# A nanobody at the surface of acireductone dioxygenase 4

Our target is acireductone dioxygenase 4 from Arabidopsis thaliana: ALEAWFMDDSNEDQRLPHHRNPKELVSLDYLAELGVLYWKLNPENYENDSELSKIREDRGYDYMDLLDLCPEKVSNYEEKLKNFFTEHIHKDEEIRYCLAGSGYFDVRDKDDRWIRIWMQPGDLIVLPAGIYHRFTLDASNYIKLMRLFVGEPVWTPYNRPQEEHPVRKKYIHGLTYKFGETVKAH

And here is the nanobody we start from: EVQLVESGGGLVQPGGSLTLSCAASGFTISGYYMAWYRQAPGKKRELVAGVTISGSPLYMDSVKGRFTISRDNAKNSVYLQMNSLRAEDTAVYYCAARRNELYSEYYWGQGTLVTVSS

This is the structural model for those sequences.
């Protein structure tokens, strides 16, 4: 299952887990309330995976590519690692499928707390447009990702603060609607 | 400045084979995700195949088992071996390159025409 937790506030290396003490785990249901979607797939089968094909058809992800990050194959690795870790939003949802290695996608919750999502092989997540997030490798310093998109991708990050950005406003409005509704008891 | 120059297109009969080549200049492909796209008349440009800096391939379903992408970092070139060609493979084929990082744009070649007809 996908592992996620609220981060501590330490200044330790960004690639460390940053668990609170005691650990404060985050459920898939809570991530779903933030608009984060999740599927577990078989990454060994990525070239011929009918489950992946169905997700792509259902959601319109007709673009895909691969991204292969490690220190040995990326010039200026430490600088790029810090650049990936800049908090931002995108205009479109961010769809990432871990095929090998591992890494962290951090998201802000409704109370502006960092949740760290640990991506491992087989994990496919969708981060909603307008959610503040960032990425880092973990201590293994390696991840291979498939990236998906509807149509021709626009990867532009919009660094925080973005509270006036229309996509951010739409995302926040959606959260208020979800969290503002109470299931009626009978 | 980044340039990608495709070659190897032409007229071929159904069931035939072609090898497309893409020569890169102005950068070394070793740090780039390399891909082939194609665009048939009246259709949007679509991915055909891609290959990571470590050599992991990605193929569209319609070409799996028939096409093979490869990269030769020493020659700064990328290839597409196309076998068992069909009429629906007729298109302009474009070489594309993207830096191996989260937020980069594609660079595109000018394209080479492949026509599959009897």
């Amino acid at each position: 299952a996908l592992e996620a937790w609220f981060m501590d506030d330490s200044n330790e290396d960004q690639r460390l887990p940053h668990h609170r003490n005691p650990k404060e785990l985050v459920s898939l249901d809570y991530l779903a309330e933030l608009g984060v979607l999740y599927w577990k797939l078989n990454p060994e089968n990525y070239e011929n995976d009918s489950e992946l094909s169905k997700i792509r058809e259902d959601r319109g992800y007709d673009y895909m590519d691969l991204l292969d990050l490690c220190p040995e194959k990326v010039s200026n690795y430490e600088e790029k690692l810090k650049n990936f870790f800049t908090e931002h939003i995108h205009k479109d949802e961010e769809i990432r499928y871990c095929l090998a290695g591992s890494g962290y996608f951090d998201v802000r919750d409704k109370d502006d707390r960092w949740i760290r999502i640990w991506m491992q092989p087989g994990d496919l997540i969708v981060l909603p447009a307008g959610i503040y997030h960032r990425f880092t490798l973990d201590a293994s310093n390696y991840i291979k990702l498939m990236r998906l998109f509807v149509g021709e991708p626009v990867w532009t990050p919009y660094n925080r603060p973005q509270e006036e950005h229309p996509v951010r406003k739409k995302y926040i409005h959606g959260l208020t609607y979800k969290f503002g509704e109470t299931v009626k008891a009978h | 400045e980044v340039q990608l120059v495709e070659s190897g297109g032409g007229l071929v009969q159904p069931g035939g084979s072609l090898t497309l080549s893409c020569a890169a200049s102005g950068f070394t492909i070793s740090g780039y995700y390399m891909a082939w796209y194609r665009q048939a008349p009246g259709k949007k440009r679509e991915l055909v195949a891609g290959v990571t800096i470590s050599g992991s391939p990605l193929y569209m379903d319609s070409v799996k088992g028939r096409f093979t992408i490869s990269r030769d970092n020493a020659k700064n070139s990328v290839y597409l071996q196309m076998n068992s060609l069909r009429a629906e493979d007729t298109a302009v084929y474009y070489c594309a390159a993207r830096r191996n990082e989260l937020y980069s744009e594609y660079y595109w070649g000018q394209g080479t025409l492949v026509t599959v007809s009897s």

The site centres on a target strand running from Asp62 to Leu69, where hydrophobic and acidic side chains mix. The binder's Tyr33 and Leu58 lie against this strand, and its Arg98 forms a salt bridge there with Asp65. To one side, the binder's CDR2 loop meets the target's Asp68, Lys73 and Lys144. To the other, CDR3 reaches a largely aromatic patch that includes the target's Phe84, Phe135 and Trp155.

Residues are numbered sequentially along each chain, with no antibody scheme. Every structure here is computed, and every gain or loss in binding comes from how a structure prediction model scores the interface, with nothing measured. Each mutant is made from the best design so far and compared with it.

## CDR3 and the central strand

We begin with R99W, which is inferior to the starting design by the score. The binder's Arg99 has no stable partner, and tryptophan only grazes the target's Ser75 and Lys80. A large ring may be a poor match for those polar neighbours. Some contacts appear elsewhere, including a hydrogen bond from binder Tyr37 to target Tyr63, but we keep the starting design.

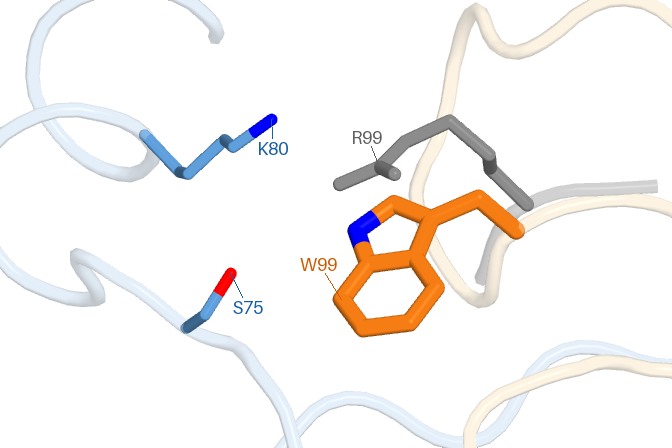
R99W beside target Ser75 and Lys80, with the old side chain in gray, the new one in orange and target residues in blue. Each close-up shows one of several predicted models, with close polar atoms joined by dashes; the discussion ignores those that don't recur across predictions.

Next is L58V+Y103L, far inferior by the score. Before the changes, the binder's Leu58 rests on target Met64, Asp65 and Leu66, while its Tyr103 hydrogen bonds to target His88 and lies against His90, Trp155 and Pro157. Both replacements are smaller, and the model can no longer place the nanobody reliably. When that happens, the new side chains have no contacts we can trust.

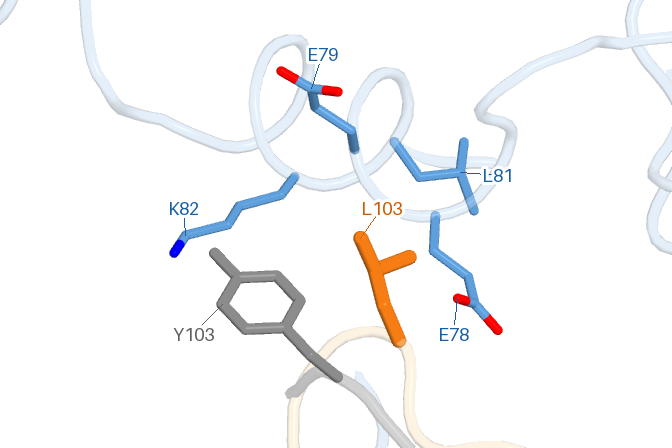
Y103L near target Glu78, Glu79, Leu81 and Lys82, with the old binder laid onto the new pose.

By the score, L58V+Y106I is also far inferior. Valine has less reach than leucine, and isoleucine cannot make the side-chain hydrogen bond that binder Tyr106 offers target Tyr63. The pose is again uncertain. It is tempting to blame the valine, which these two mutants share, but each carries another change that could be responsible.

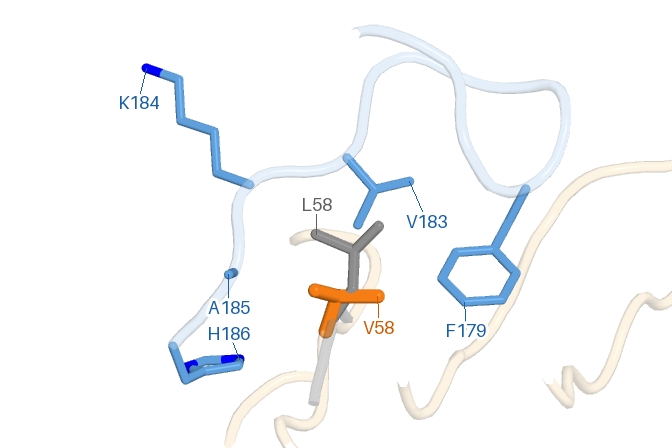
L58V with target Phe179, Val183, Lys184 and His186, the old binder superimposed on the new pose.

R98K+E101W comes out far inferior by the score. The binder's Arg98 holds the target strand through both the Asp65 side chain and the Leu66 backbone, and its Glu101 leans on target Phe84. The mutant has no dependable placement. Lysine keeps the charge but may miss arginine's hydrogen-bonding geometry, or tryptophan may crowd the interface.

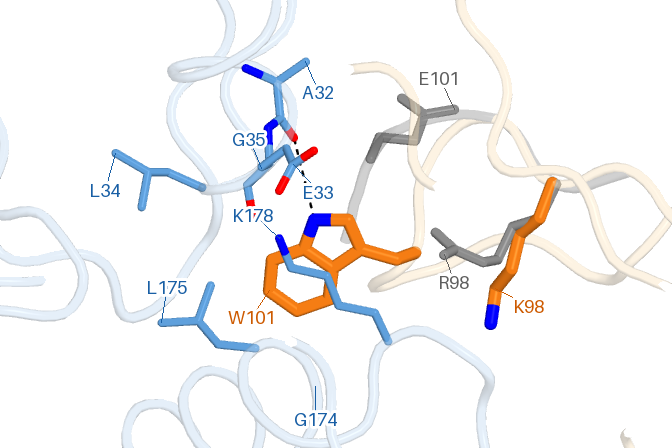
R98K+E101W with target Glu33, Leu34, Leu175 and Lys178, the old binder overlaid on the new pose.

What about L58Y+R98M? It is far inferior by the score. Both binder positions normally face target Asp65 and Leu66. Tyrosine adds bulk there, while methionine removes the charge needed for the salt bridge. Either could explain why the model fails to settle on an arrangement.

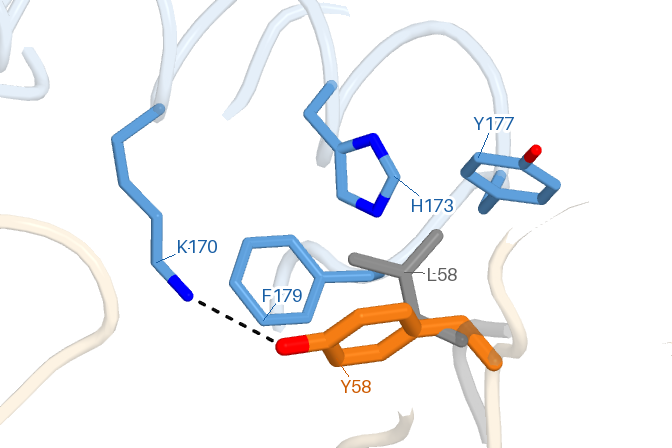
L58Y with target Lys170, His173, Tyr177 and Phe179, the old binder laid onto the new pose.

S54G+N100S is likewise far inferior by the score. In the starting design, both binder residues hydrogen bond to target Asp68, Ser54 to its side chain and Asn100 to its backbone. With both shortened, the placement becomes unreliable, perhaps because the two loops loosen their hold on that residue together.

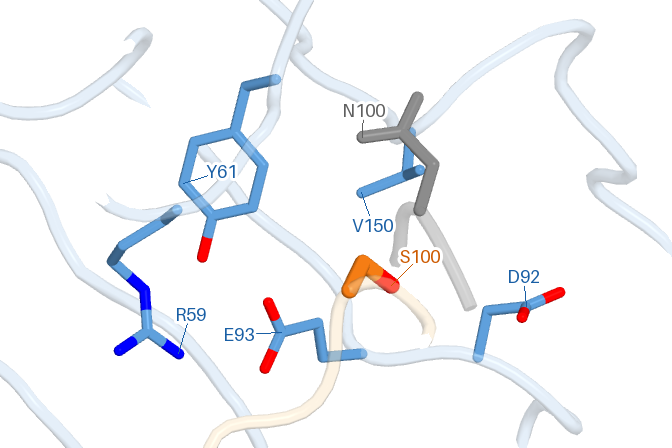
N100S with target Arg59, Tyr61, Asp92 and Glu93, the old binder superimposed on the new pose.

The single change Y103Q is far inferior by the score, and here we can assign the effect to one position. Glutamine can still form hydrogen bonds, but it lacks the broad ring that tyrosine lays against target His90, Trp155 and Pro157. No convincing pose remains. The likely lesson is that this patch favors an aromatic side chain, which also fits the earlier mutant carrying leucine here.

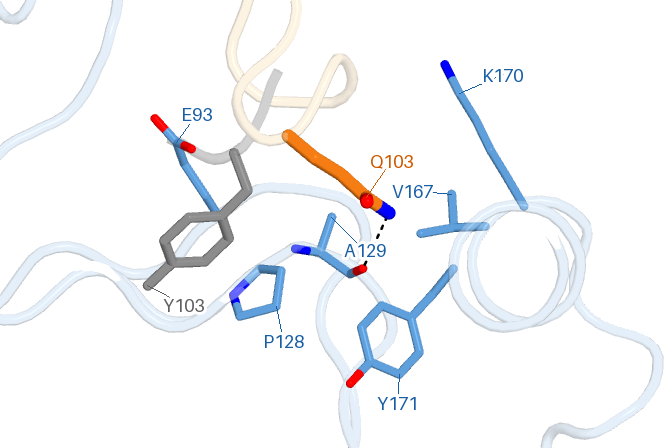
Y103Q with target Glu93, Pro128, Val167 and Tyr171, the old binder overlaid on the new pose.

## The CDR1 and CDR2 side

Now take T52D+S54G, which is far superior to the starting design by the score. Like the threonine before it, binder Asp52 sits against target Leu66, but it adds a salt bridge to target Lys144. Glycine gives up the serine's hydrogen bond to target Asp68. Elsewhere, binder Leu58 picks up target Tyr46, and binder Asn100 gains a hydrogen bond to the backbone of target Lys73.

The new salt bridge plausibly outweighs both the lost bond and the cost of putting an acid near Asp68, although the two changes are not tested separately. We carry both forward as the best design so far.

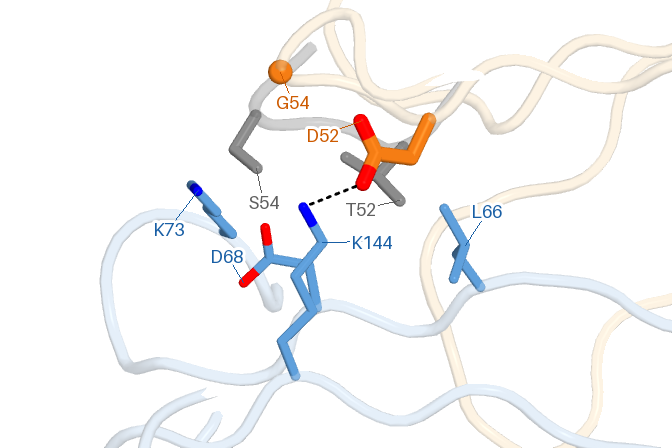
T52D+S54G among target Leu66, Asp68, Lys73 and Lys144.

Against that design, Y33M+L58R is far inferior by the score. The binder's Tyr33 covers target Asp65 and Leu66, and its Leu58 touches those same residues along with Tyr46 and Met64. The mutant cannot be positioned with confidence. Losing a ring, or bringing a charge onto this largely hydrophobic surface, could each spoil the fit.

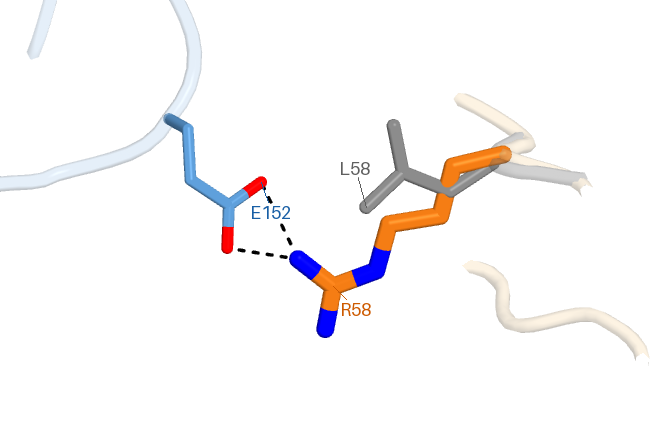
L58R with target Glu152, the old binder laid onto the new pose.

## Around the target's Lys73 and Lys80

E101D is about level by the score. In the best design so far, binder Glu101 forms a salt bridge with target Lys80, and the shorter aspartate makes the same pairing. With nothing to choose between them, glutamate stays.

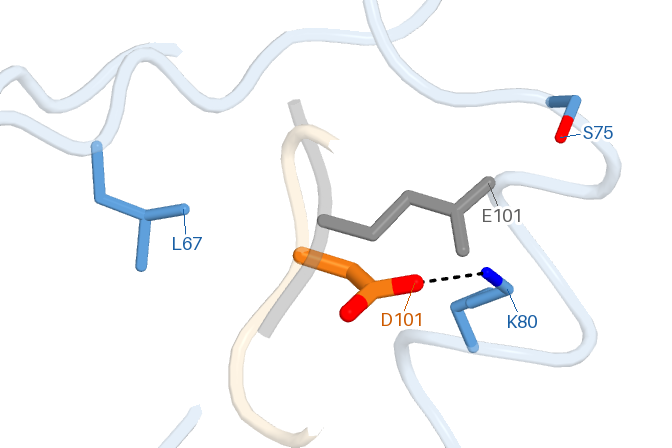
E101D beside target Leu67, Ser75 and Lys80.

G54S+R99E proves superior by the score. Neither outgoing residue has a steady contact. The restored binder Ser54 hydrogen bonds to target Asp68 and Lys73, while binder Glu99 hydrogen bonds to target Ser75 and pairs with Lys80, which loses its salt bridge to binder Glu101. Both positions gain polar partners, so either may contribute. This becomes the best design so far, differing from the start by T52D+R99E.

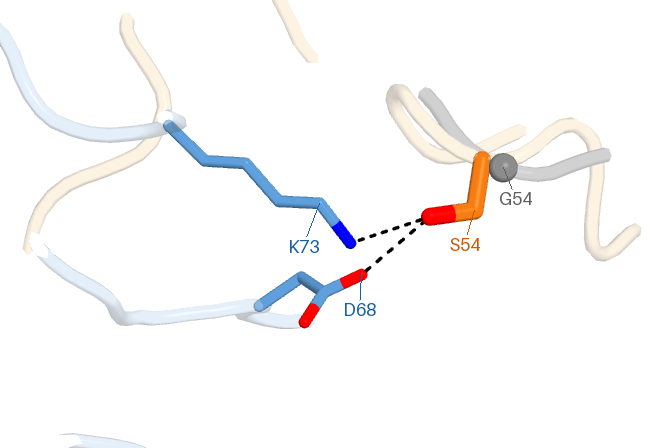
G54S beside target Asp68 and Lys73.

With I53A+E99Q, the result is inferior by the score. Alanine loses the contact that binder Ile53 makes with target Lys73. Glutamine has glutamate's length without its charge, and it merely brushes target Lys80, with no bond to Ser75. Both losses are plausible causes, and we keep neither change.

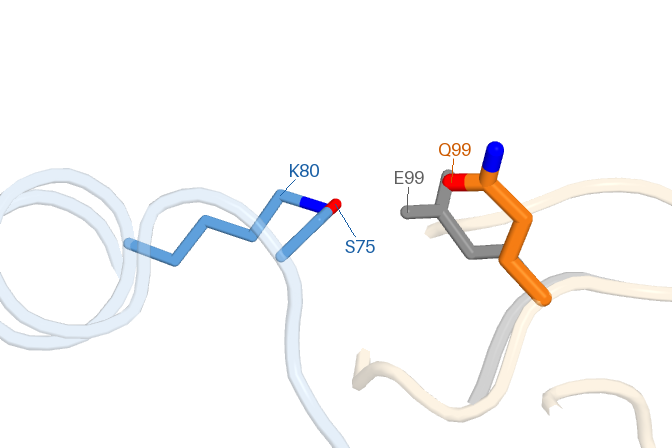
E99Q beside target Ser75 and Lys80.

E99D alone is inferior by the score too. The charge is preserved, but the side chain is one carbon shorter and no longer holds target Ser75 or Lys80. Other contacts rearrange, with binder Asn100 losing its bond to the backbone of target Lys73. This suggests that an acid at position 99 helps only if it can reach its partners.

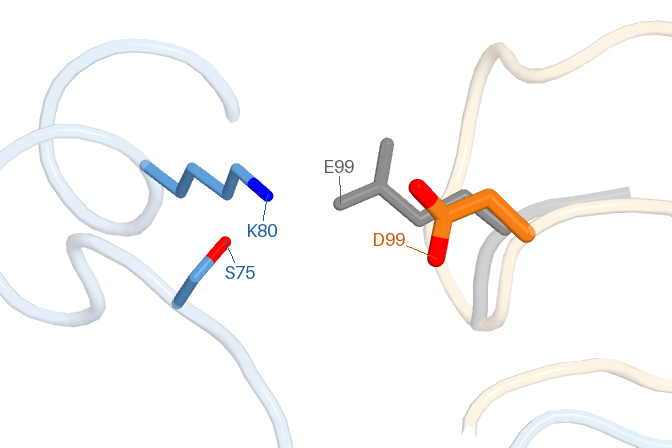
E99D beside target Ser75 and Lys80.

E101D returns, now with Glu99 next door, and is essentially tied by the score. In this background, binder Glu101 rests against target Lys80 and Phe84. Aspartate leaves Phe84 and forms a salt bridge with Lys80, while binder Glu99 loses its bond to target Ser75. The gains and losses may simply cancel, and the change is not kept.

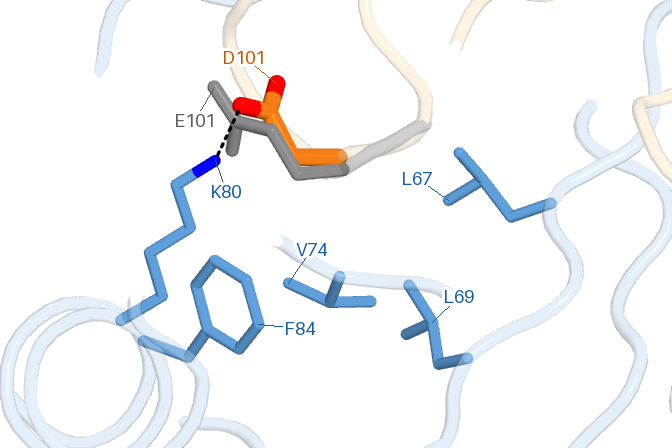
E101D among target Leu67, Leu69, Val74, Lys80 and Phe84.

By the score, I53V is slightly superior. Valine keeps isoleucine's contact with target Lys73 and also touches Asp68, and the backbone of binder Pro57 regains a hydrogen bond to target Tyr46. The smaller branched side chain may let CDR2 sit a little more snugly. Val53 joins the best design so far.

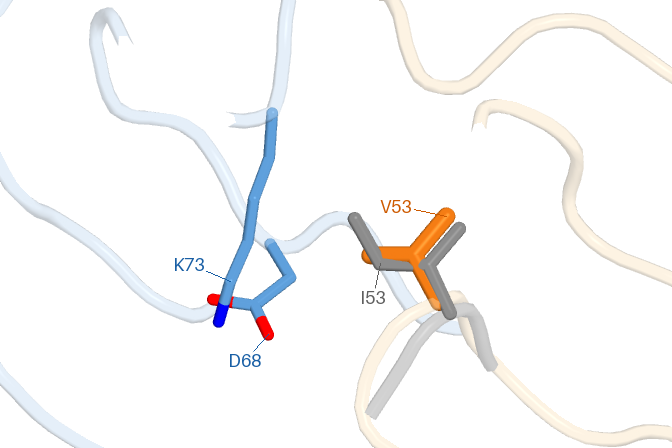
I53V beside target Asp68 and Lys73.

E101S leaves us about even by the score. Where binder Glu101 lies against target Lys80 and Phe84, serine only skims them, along with Leu67 and Arg147. Losing both length and charge makes little difference, so this side chain probably contributes little. We stay with glutamate.

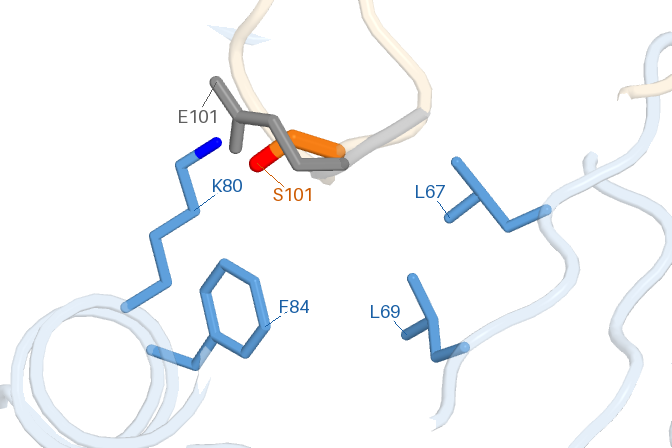
E101S among target Leu67, Leu69, Lys80 and Phe84.

## The strand at Asp65 and Leu66

L58G+R98M is far inferior by the score. Glycine loses all of binder Leu58's packing against target Tyr46, Met64, Asp65 and Leu66. Methionine makes only glancing contact where binder Arg98 has a salt bridge and a hydrogen bond. The nanobody shifts, and its Tyr33 comes away from the strand as well. One or both of the changed residues probably help hold the pose in place.

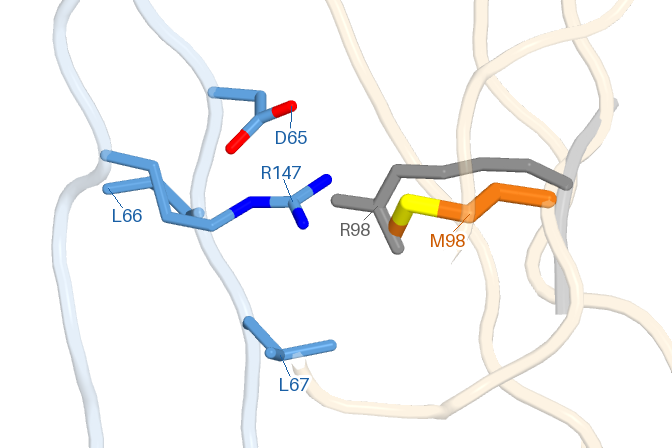
R98M among target Asp65, Leu66, Leu67 and Arg147.

## The whole interface

The best design overall carries T52D+I53V+R99E. It is far superior to the start by the score, and its interface is predicted with confidence.

Here is its sequence: EVQLVESGGGLVQPGGSLTLSCAASGFTISGYYMAWYRQAPGKKRELVAGVDVSGSPLYMDSVKGRFTISRDNAKNSVYLQMNSLRAEDTAVYYCAARENELYSEYYWGQGTLVTVSS

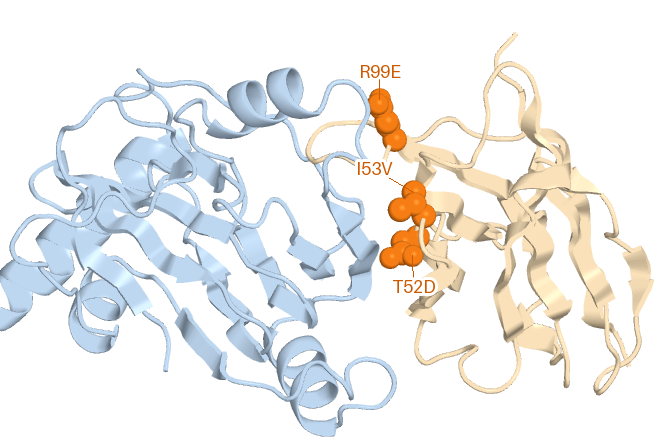
The whole final complex, with the target in pale blue, the binder in pale orange and the side chains of T52D+I53V+R99E as orange spheres.

So what does this target want from a binder? Along the central strand, the predictions favor keeping the binder's Tyr33 and Leu58 for packing, its Arg98 to pair with target Asp65, and its Asn100 and Tyr106 for hydrogen bonds. That evidence comes from paired changes, so their individual importance is uncertain. The case for an aromatic ring at binder position 103 is more direct, and in the final model that tyrosine lies against target Phe84 and Pro157.

Around this core, the predictions favor acids that reach the target's lysines: binder Asp52 for Lys144, and binder Glu99 for Lys80. A branched hydrophobic residue suits binder position 53, with valine slightly ahead, and serine at 54 supplies hydrogen bonds. Position 101 is tolerant, accepting glutamate, aspartate or serine. For predicted binding, the things to avoid are shortening the acid at 99, putting a bulky ring there, removing the ring at 103, and disturbing the side chains that hold the central strand.